The target is a ParB/Sulfiredoxin domain-containing protein from Desulfatirhabdium butyrativorans.

Target sequence: MSVFDYFIPTERSRILPLSRIQPREAVDPVRLERALEKMALAKSGILPKRRPIQVSCNPSGNYRVIDGNTTYYALVQLGEDAGVVEVVGE

Starting antibody Fv, numbered sequentially along each chain: VH: EVQLVESGGGLVQPKGSLKLSCAASGFTFEVHPMNWVRQAPGKGLEWVARISTIFRDDATYYADSVKDRFTISRDDSQSMLYLQMNNLKTEDTAMYYCVREEDTGDDDDDSYNFAYWGQGTLVTVSA VL: DIQMTQSTSSLSASLGDRVTISCRASQDIDDYFNWYQQKPDGTVKVLIYYANDRLSGVPSRFSGSGSGTDYSLTISNLEQEDIATYFCQQDNSGWTTFGGGTKLEIK

Computed backbone of the complex, before any changes:
């Protein structure tokens, strides 16, 4: 329920636990702060909701972020357990 | 039309104080983070301070050169941005600009720039 | 702090020329890089964001290029209205820093 406060799902979107998703890189704190603000505005209806995080499946069966790395960290900081994703290349 | 009009600049002695104002119009002020940028005479641009929106509890951020001396604040009901400058130094002499940041990327490729500038207000710190 | 260096502080060119203004970052800034124009009257506007994307309404004779630490602004077919000081800016790490500016004059 809460993850749909931030995202508009697509026909290919899935909900994955954040524990199954590996971020691509470390996040800059300033960029994270700006993302948190945009996510709050999206939840309030002032900005459009965000697109699903794009991930790829790795050989271990977990996922790596392709696009949406800062959004991943924002969800972690917000205390969310899951994210709305699209799996690329499948 | 977005308009930003600064005021409150002037001549002040070292260790003095001054409060700058920026009147905003033409947009929904309370949902935009706001910035101060300064330019010393004949020099380049220097970011000074940023204030977030109420959605981030009006969080404030400062350049190291002004931290603990300057305070950025906002009054959303009057669409006003402020910069309280205390313990002024001669190196604070500059044109001070009120700036609205703009996000030009998509959700995950966010790119920010300073698209909207006021005309500036001049602060001169001289003994 | 990321330092932004514009090694050329002043540049003189003729109408119709092609000029290139350079900016170097002290570390990789991953294309979070903007170009600004400050007219002689003090008016500032952004020309290029994300290293090479032109804002709507900016003439096509302005183009940005580069990556990593080295970035450039090219103005083709120089016009009188292009008399200005050009500033680079990084927005990748920390809040932001600007270069020292390059003043462009028409001879």
């Amino acid at each position: 329920m809460s993850v749909f406060d931030y995202f508009i799902p697509t026909e290919r979107s899935r909900i994955l636990p954040l524990s199954r998703i590996q971020p691509r890189e470390a996040v800059d704190p300033v960029r994270l702060e700006r993302a948190l603000e945009k996510m709050a505005l999206a939840k309030s209806g002032i900005l459009p909701k965000r697109r699903p995080i794009q991930v790829s499946c790795n050989p271990s069966g977990n996922y790596r972020v392709i696009d949406g790395n800062t959004t991943y960290y924002a969800l972690v900081q917000l205390g969310e357990d899951a994210g709305v994703v699209e799996v690329v290349g499948e | 039309e977005v308009q930003l009009v600064e005021s409150g600049g002037g001549l002040v002695q070292p260790k003095g104080s001054l409060k700058l104002s920026c009147a905003a119009s033409g947009f929904t002020f309370e949902v935009h983070p706001m910035n101060w940028v300064r330019q010393a005479p004949g020099k380049g641009l220097e970011w000074v301070a940023r204030i977030s929106t109420i959605f981030r509890d009006d969080a404030t951020y400062y350049a190291d050169s002004v931290k603990d001396r300057f305070t950025i604040s906002r009054d959303d009901s009057q669409s006003m941005l402020y910069l309280q400058m205390n313990n002024l130094k001669t190196e604070d002499t500059a044109m001070y600009y009120c700036v609205r940041e703009e996000d030009t990327g998509d959700d995950d490729d966010d790119s920010y720039n300073f698209a909207y500038w006021g005309q500036g207000t001049l602060v001169t710190v001289s003994a | 702090d990321i330092q932004m260096t514009q090694s050329t502080s002043s540049l003189s060119a003729s109408l119709g020329d092609r000029v290139t203004i350079s900016c170097r970052a002290s570390q990789d800034i991953d294309d979070y890089f903007n170009w600004y124009q400050q007219k002689p009257d003090g008016t500032v506007k952004v020309l290029i964001y994300y290293a090479n994307d032109r804002l709507s309404g900016v003439p096509s004779r302005f183009s940005g290029s580069g990556s990593g630490t080295d970035y450039s602004l090219t103005i083709s077919n120089l016009e009188q209205e292009d008399i200005a000081t050009y500033f680079c800016q990084q927005d990748n790490s920390g809040w932001t820093t600007f270069g020292g500016g390059t003043k462009l004059e028409i001879k």

All structures and effects here were computed rather than measured, with each outcome drawn from comparing predicted interfaces.

## Step 1: Aspartates in CDR-H3

The first mutations were H:Asp106Glu/H:Asp110Tyr (H: and L: mark the antibody's heavy and light chains; target residues have no prefix). H:Asp106 had formed a salt bridge with Arg51, and H:Asp110 with Lys38 and Arg50.

The predicted change was negligible, so the starting design remained the running best. The glutamate only grazed the target, while the tyrosine lay against Ala35, Lys38, Arg50 and Thr70 and hydrogen-bonded to Arg50 and Thr71. These contacts may have offset the lost charge pairs.

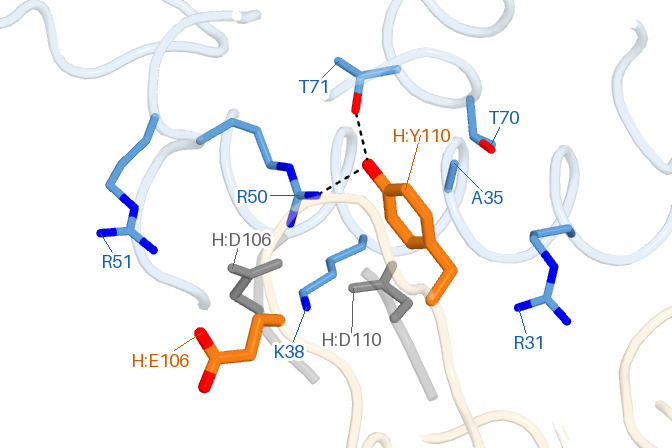
H:Asp110Tyr and H:Asp106Glu near Lys38, Arg50 and Arg51, with old side chains gray, new ones orange and target residues blue. These views use one predicted model apiece and draw its polar contacts as dashes; some don't hold up in repeat predictions, and the text doesn't count them.

## Step 2: CDR-H2

Next came H:Ser52Asp/H:Arg56Leu. The serine had brushed Glu33 and Glu37, while the arginine paired with Glu33 and rested on Leu36 and Glu37.

This was a large predicted loss, with no reliable binding arrangement found. Removing a positive charge and adding a negative one probably suited this acidic helix face poorly.

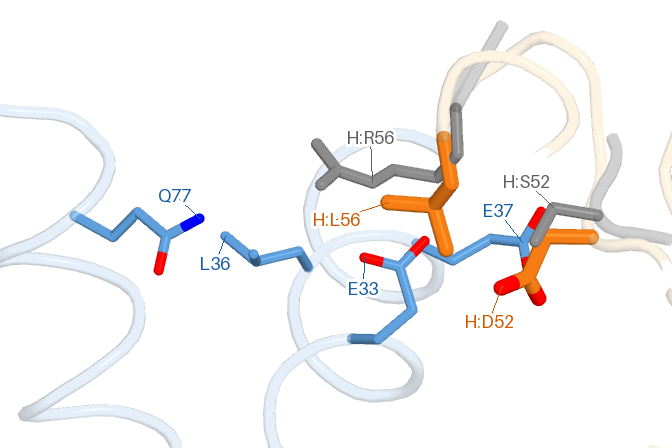
H:Arg56Leu and H:Ser52Asp near Glu33, Leu36 and Glu37, with the variant overlaid on the earlier pose.

## Step 3: CDR-H2 and CDR-H3

In H:Arg50Trp/H:Thr53His/H:Asp109Val, the first two positions had held Glu37, by a salt bridge and hydrogen bonds respectively. H:Arg50 also sat near the like-charged Arg34, as H:Asp109 did near Asp67.

The variant underperformed badly in silico, and its placement was uncertain. Replacing both partners of Glu37 with bulky rings plausibly outweighed any relief from repulsion.

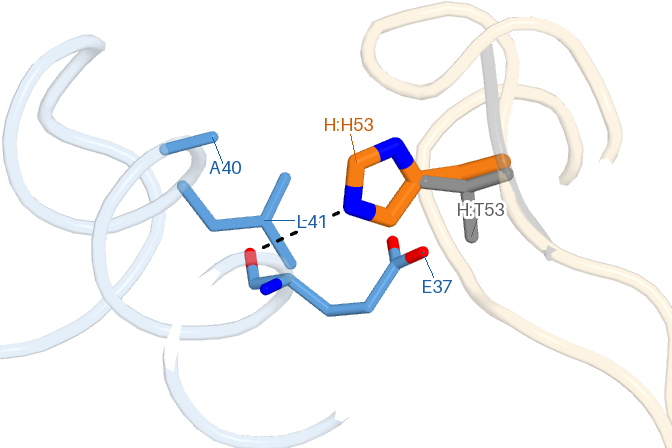
H:Thr53His beside Glu37, Ala40 and Leu41.

## Step 4: Along CDR-H3

H:Asp103Phe/H:Asp107Pro replaced a salt-bridge partner of Lys38 and a residue that hydrogen-bonded with Arg50 and Arg51 through backbone atoms.

The pair was expected to help and became the running best. The phenylalanine packed against Lys38 and Leu47, while the proline met Pro48 and made a backbone hydrogen bond to Lys38. Nonpolar rings probably suited the Leu47–Pro48 stretch better than carboxylates, though neither mutation was tried alone.

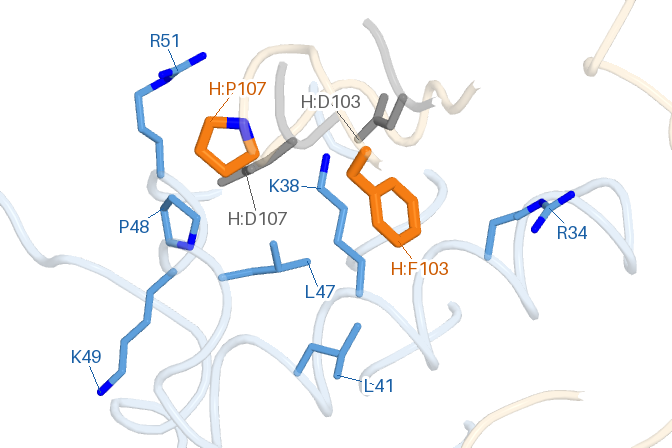
H:Asp107Pro and H:Asp103Phe with Lys38, Leu47, Pro48 and Arg51.

## Step 5: Threonine and aspartate

H:Thr53Arg/H:Asp108Gln changed a threonine hydrogen-bonded to Glu37 and an aspartate that by now gripped Arg51 through a salt bridge and a bond to its backbone.

A predicted loss followed. The new arginine found no lasting partner, and the glutamine kept the backbone bond but could not form the salt bridge. H:Phe55 also slipped off Leu41 and Ser44, so either loop could have been responsible.

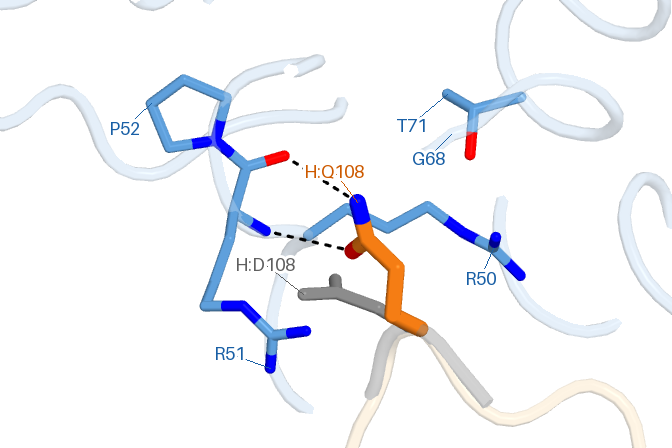
H:Asp108Gln near Arg50, Arg51 and Thr71.

## Step 6: CDR-H1 and CDR-H3

Of the residues changed by H:His32Tyr/H:Asp106Ser, the histidine had no stable contact. The aspartate had a salt bridge with Arg51 and a backbone hydrogen bond to Lys38.

The variant performed about equally in silico and was not kept. The tyrosine found no partner, and the serine preserved only the backbone bond. As in step 1, the bridge from H:Asp106 to Arg51 seemed dispensable.

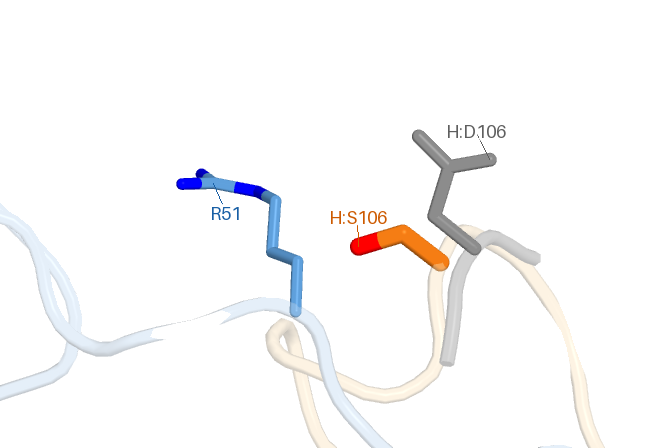
H:Asp106Ser beside Arg51.

## Step 7: CDR-H3 and CDR-L1

H:Gly105Pro/L:Tyr32Glu altered a glycine with no regular target contact and a tyrosine that leaned on Arg31 and hydrogen-bonded to it.

This brought a predicted gain and a new running best. The glutamate formed a salt bridge with Arg31, and backbone hydrogen bonds appeared from L:Asn92 to Arg31, L:Gly94 to Asp28 and H:Thr104 to Lys38. The proline made no lasting contact but may have stiffened the loop, so charge pairing and rigidity were both possible causes.

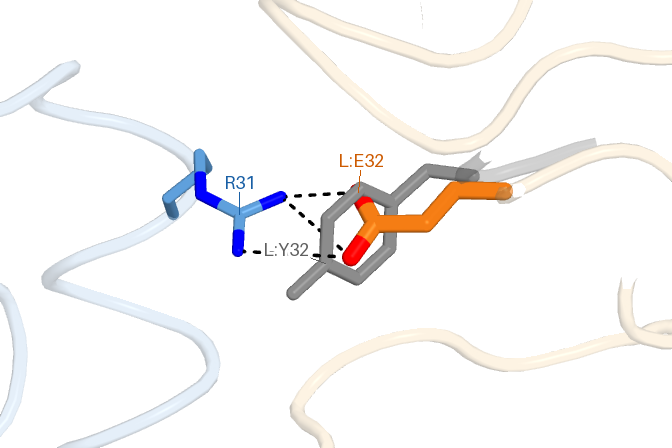
L:Tyr32Glu beside Arg31.

## Step 8: Aspartates on both chains

H:Asp109Ile/H:Asp110Gln/L:Asp91Val removed three negative charges. H:Asp109 had a backbone hydrogen bond to Lys38, and the other two had such bonds to Arg34. H:Asp110 also touched Ala35 and paired with Arg50.

The combination outperformed the running best in silico and replaced it. The isoleucine kept the Lys38 bond, the glutamine lay along Arg31 and hydrogen-bonded to Arg34, and the valine had no stable contact. H:Pro105 now reached Leu47, although H:Thr53 let go of Glu37. Thinning the crowded acidic groups may have helped CDR-H3 settle.

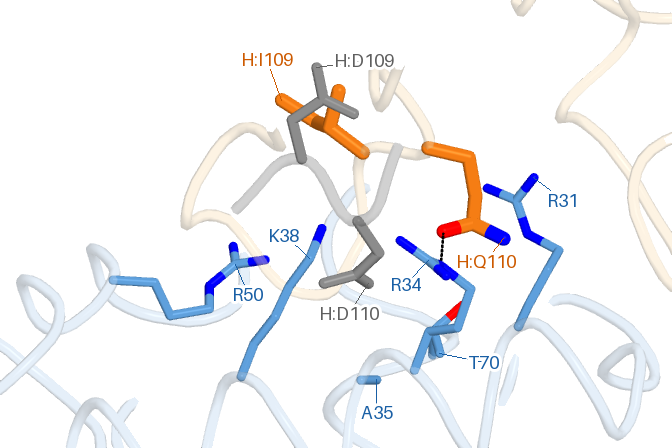
H:Asp110Gln and H:Asp109Ile with Arg31, Arg34, Lys38 and Arg50.

## Step 9: Three heavy-chain positions

Before H:Arg50Ala/H:Pro105Leu/H:Tyr112Phe, the arginine paired with Glu37, the proline rested on Leu47 and Pro48, and the tyrosine lay against Arg34.

These mutations were expected to hurt considerably. The phenylalanine still met Arg34, but the alanine lost touch with the target and the leucine merely skimmed Pro48. Losing the Glu37 bridge, the proline's fit, or both was the likely cause.

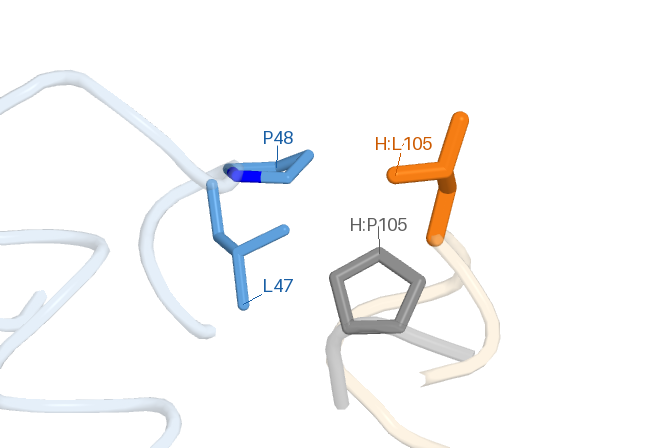
H:Pro105Leu near Leu47 and Pro48.

## Step 10: Arginine and aspartate

H:Arg56Val/H:Asp108Glu changed two well-connected residues. The arginine paired with Glu33 and lay across Leu36, Glu37 and Ala40. The aspartate now paired with Arg50, nestled against Gly68, and hydrogen-bonded to the backbone of Asn69, Thr70 and Thr71 and to the Thr71 side chain.

The predicted loss was large. The valine touched only Glu37, and the glutamate moved to Arg51. A short carboxylate suits the exposed backbone NH groups at the start of a helix, and glutamate may have been too long for that spot, though the missing arginine could also explain the result.

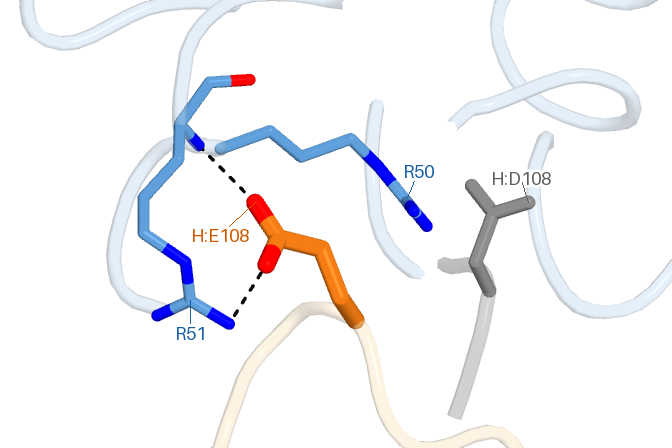
H:Asp108Glu near Arg50 and Arg51, with the old binder overlaid on the new pose.

## Step 11: Early CDR-H3

H:Glu102Met/H:Thr104Ala replaced a glutamate with no persistent contact and a threonine with a backbone hydrogen bond to Lys38.

In silico, the variant underperformed by a wide margin. Neither new residue engaged the target, and H:Pro105 left Leu47 and Pro48. So few direct contacts hardly explained the drop; the old residues may have supported the loop's shape.

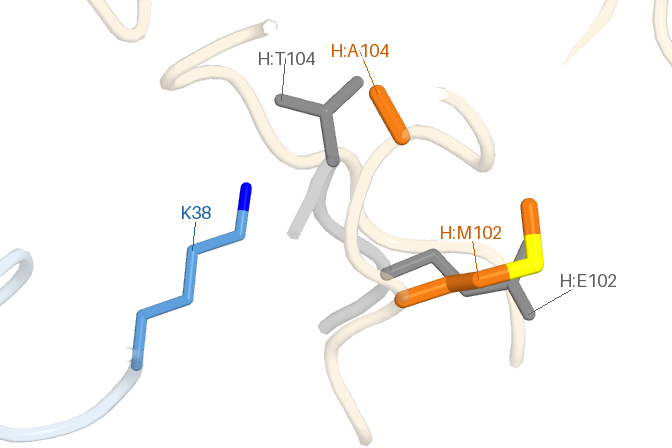
H:Thr104Ala and H:Glu102Met near Lys38.

## Step 12: Phenylalanine and aspartate

With H:Phe103Glu/H:Asp108Gln, the residues at stake were the ring on Lys38 and Leu47 and the aspartate tucked against the Asn69–Thr71 backbone.

A steep predicted loss resulted. The glutamate touched Lys38 but not Leu47, and the glutamine simply lay against Arg50 and Arg51. The variant probably suffered from giving up both nonpolar packing and the helix-end hydrogen bonds.

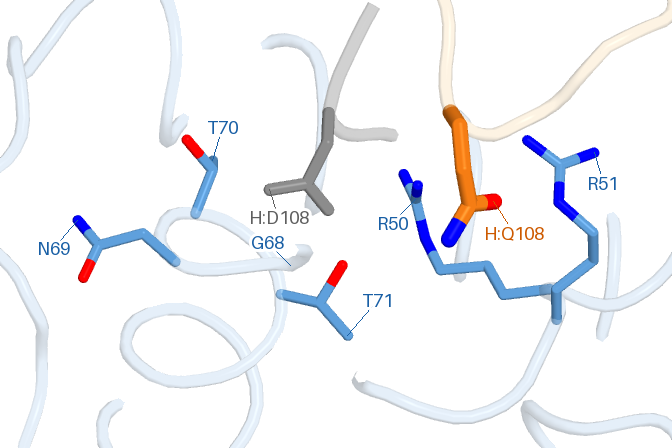
H:Asp108Gln with Arg50, Arg51 and the Gly68–Thr71 stretch.

## Step 13: CDR-H1 and CDR-L2

H:Val31Leu/L:Asp53Thr enlarged a valine that touched Ile46 and neutralized an aspartate with no regular partner.

The pair was expected to hurt. The leucine still met Ile46 and the threonine remained unengaged, while contacts elsewhere were reshuffled, including loss of the H:Thr104 bond to Lys38. No clear cause emerged.

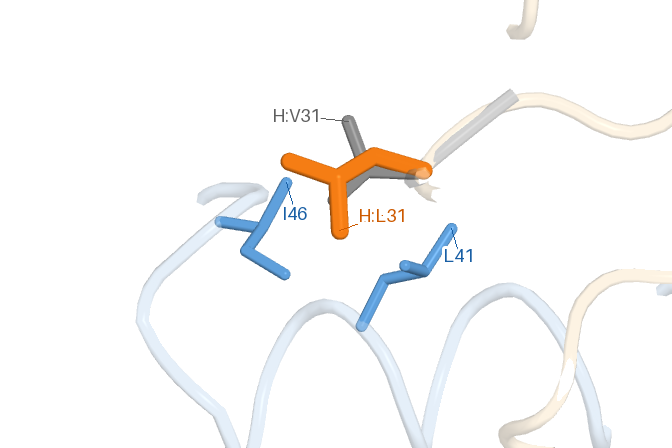
H:Val31Leu near Leu41 and Ile46.

## Step 14: Across three loops

H:Arg56Ala/H:Gln110Asp/L:Ser93Thr changed the arginine paired with Glu33, the glutamine contacting Arg31 and Arg34, and a serine that just reached Asp28 and Arg31.

The variant fell far short of the running best in silico. The restored aspartate paired with Arg50 again and the threonine hydrogen-bonded to Asp28, but the alanine touched only Glu37, and H:Pro105 lost its packing. The new polar contacts apparently could not make up for these losses.

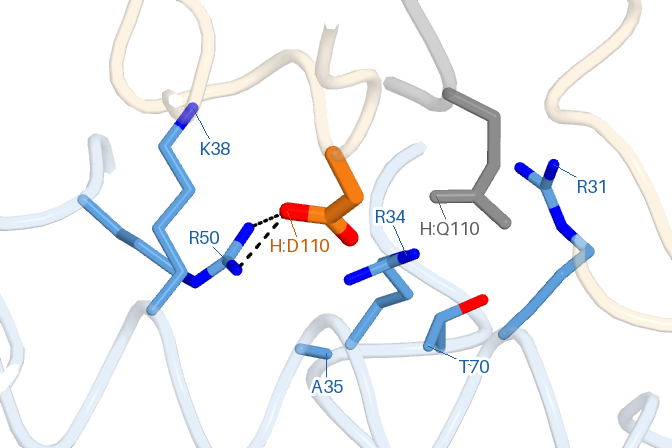
H:Gln110Asp with Arg31, Arg34, Ala35 and Arg50.

## Step 15: Proline and arginine

In H:Pro33Leu/H:Arg56Gly, the CDR-H1 proline had only brushed Glu37, whereas the arginine spanned the helix from Glu33 to Ala40.

This gave a severe predicted loss and no trustworthy model of the complex. Glycine could supply neither the arginine's charge nor its packing, and replacing the proline may also have disturbed CDR-H1.

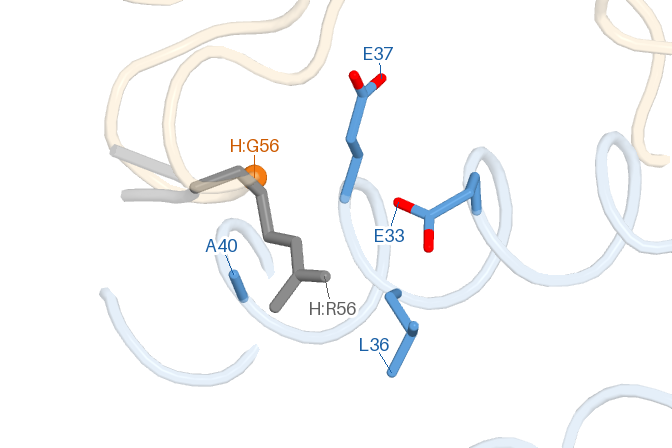
H:Arg56Gly near Glu33, Leu36, Glu37 and Ala40, with the variant overlaid on the earlier pose.

## Step 16: CDR-H3 and CDR-L3

H:Asp108Arg/H:Tyr112Asn/L:Ser93Tyr reversed the charge at the helix end, removed the ring on Arg34, and enlarged the serine near Asp28.

The trio was expected to hurt greatly, and the antibody shifted on the target. The arginine found no stable contact, the asparagine grazed Lys38, and the new tyrosine rested on Asp28. A positive side chain was probably unwelcome beside Arg50 and the helix's NH groups.

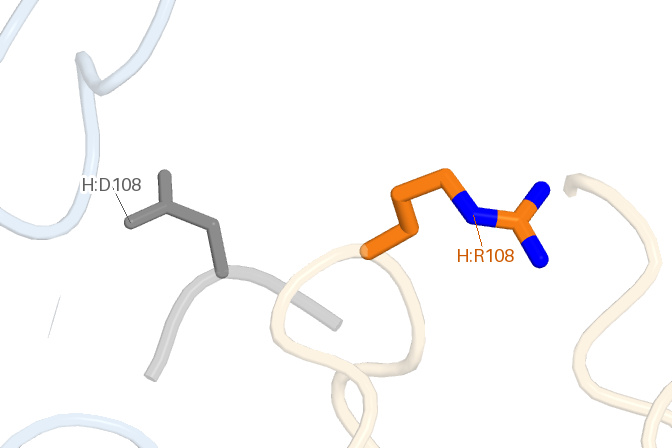
H:Asp108Arg, with the old binder overlaid on the new pose and no target residue near enough to draw.

## What this target wants

The best design overall came from step 8, carrying H:Asp103Phe/H:Gly105Pro/H:Asp107Pro/H:Asp109Ile/H:Asp110Gln/L:Tyr32Glu/L:Asp91Val. It far outperformed the starting antibody in silico, with a confidently predicted interface.

Final sequence: VH: EVQLVESGGGLVQPKGSLKLSCAASGFTFEVHPMNWVRQAPGKGLEWVARISTIFRDDATYYADSVKDRFTISRDDSQSMLYLQMNNLKTEDTAMYYCVREEFTPDPDIQSYNFAYWGQGTLVTVSA VL: DIQMTQSTSSLSASLGDRVTISCRASQDIDDEFNWYQQKPDGTVKVLIYYANDRLSGVPSRFSGSGSGTDYSLTISNLEQEDIATYFCQQVNSGWTTFGGGTKLEIK

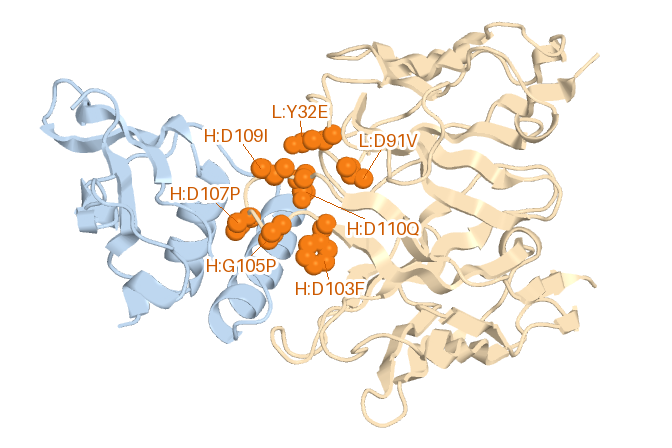
The final complex, with the target pale blue, the binder pale orange and side chains that differ from the start as orange spheres.

Because mutations always came in groups, the role of each position remains an inference. The predictions favor charges matched to specific partners: H:Arg56 for Glu33, H:Arg50 for Glu37, L:Glu32 for Arg31, and the short carboxylate of H:Asp108 for Arg50 and the Asn69–Thr71 backbone. Every variant that replaced H:Arg50, H:Arg56 or H:Asp108 underperformed.

They also favor nonpolar side chains around the target's Ile46–Pro48 loop, with H:Val31 and H:Phe55 on Ile46, H:Phe103 and H:Pro105 on Leu47, and H:Pro107 nearby on Ala35 and Met39. Neutral residues suited H:109 and H:110, while H:106 tolerated substitution.

The predictions argue against adding acid opposite Glu33 and Glu37, lengthening H:Asp108, or filling CDR-H3 with aspartates simply because the facing surface is basic. Residues with little direct contact, such as H:Glu102 and H:Thr104, also deserve caution, since they may hold the loop in shape.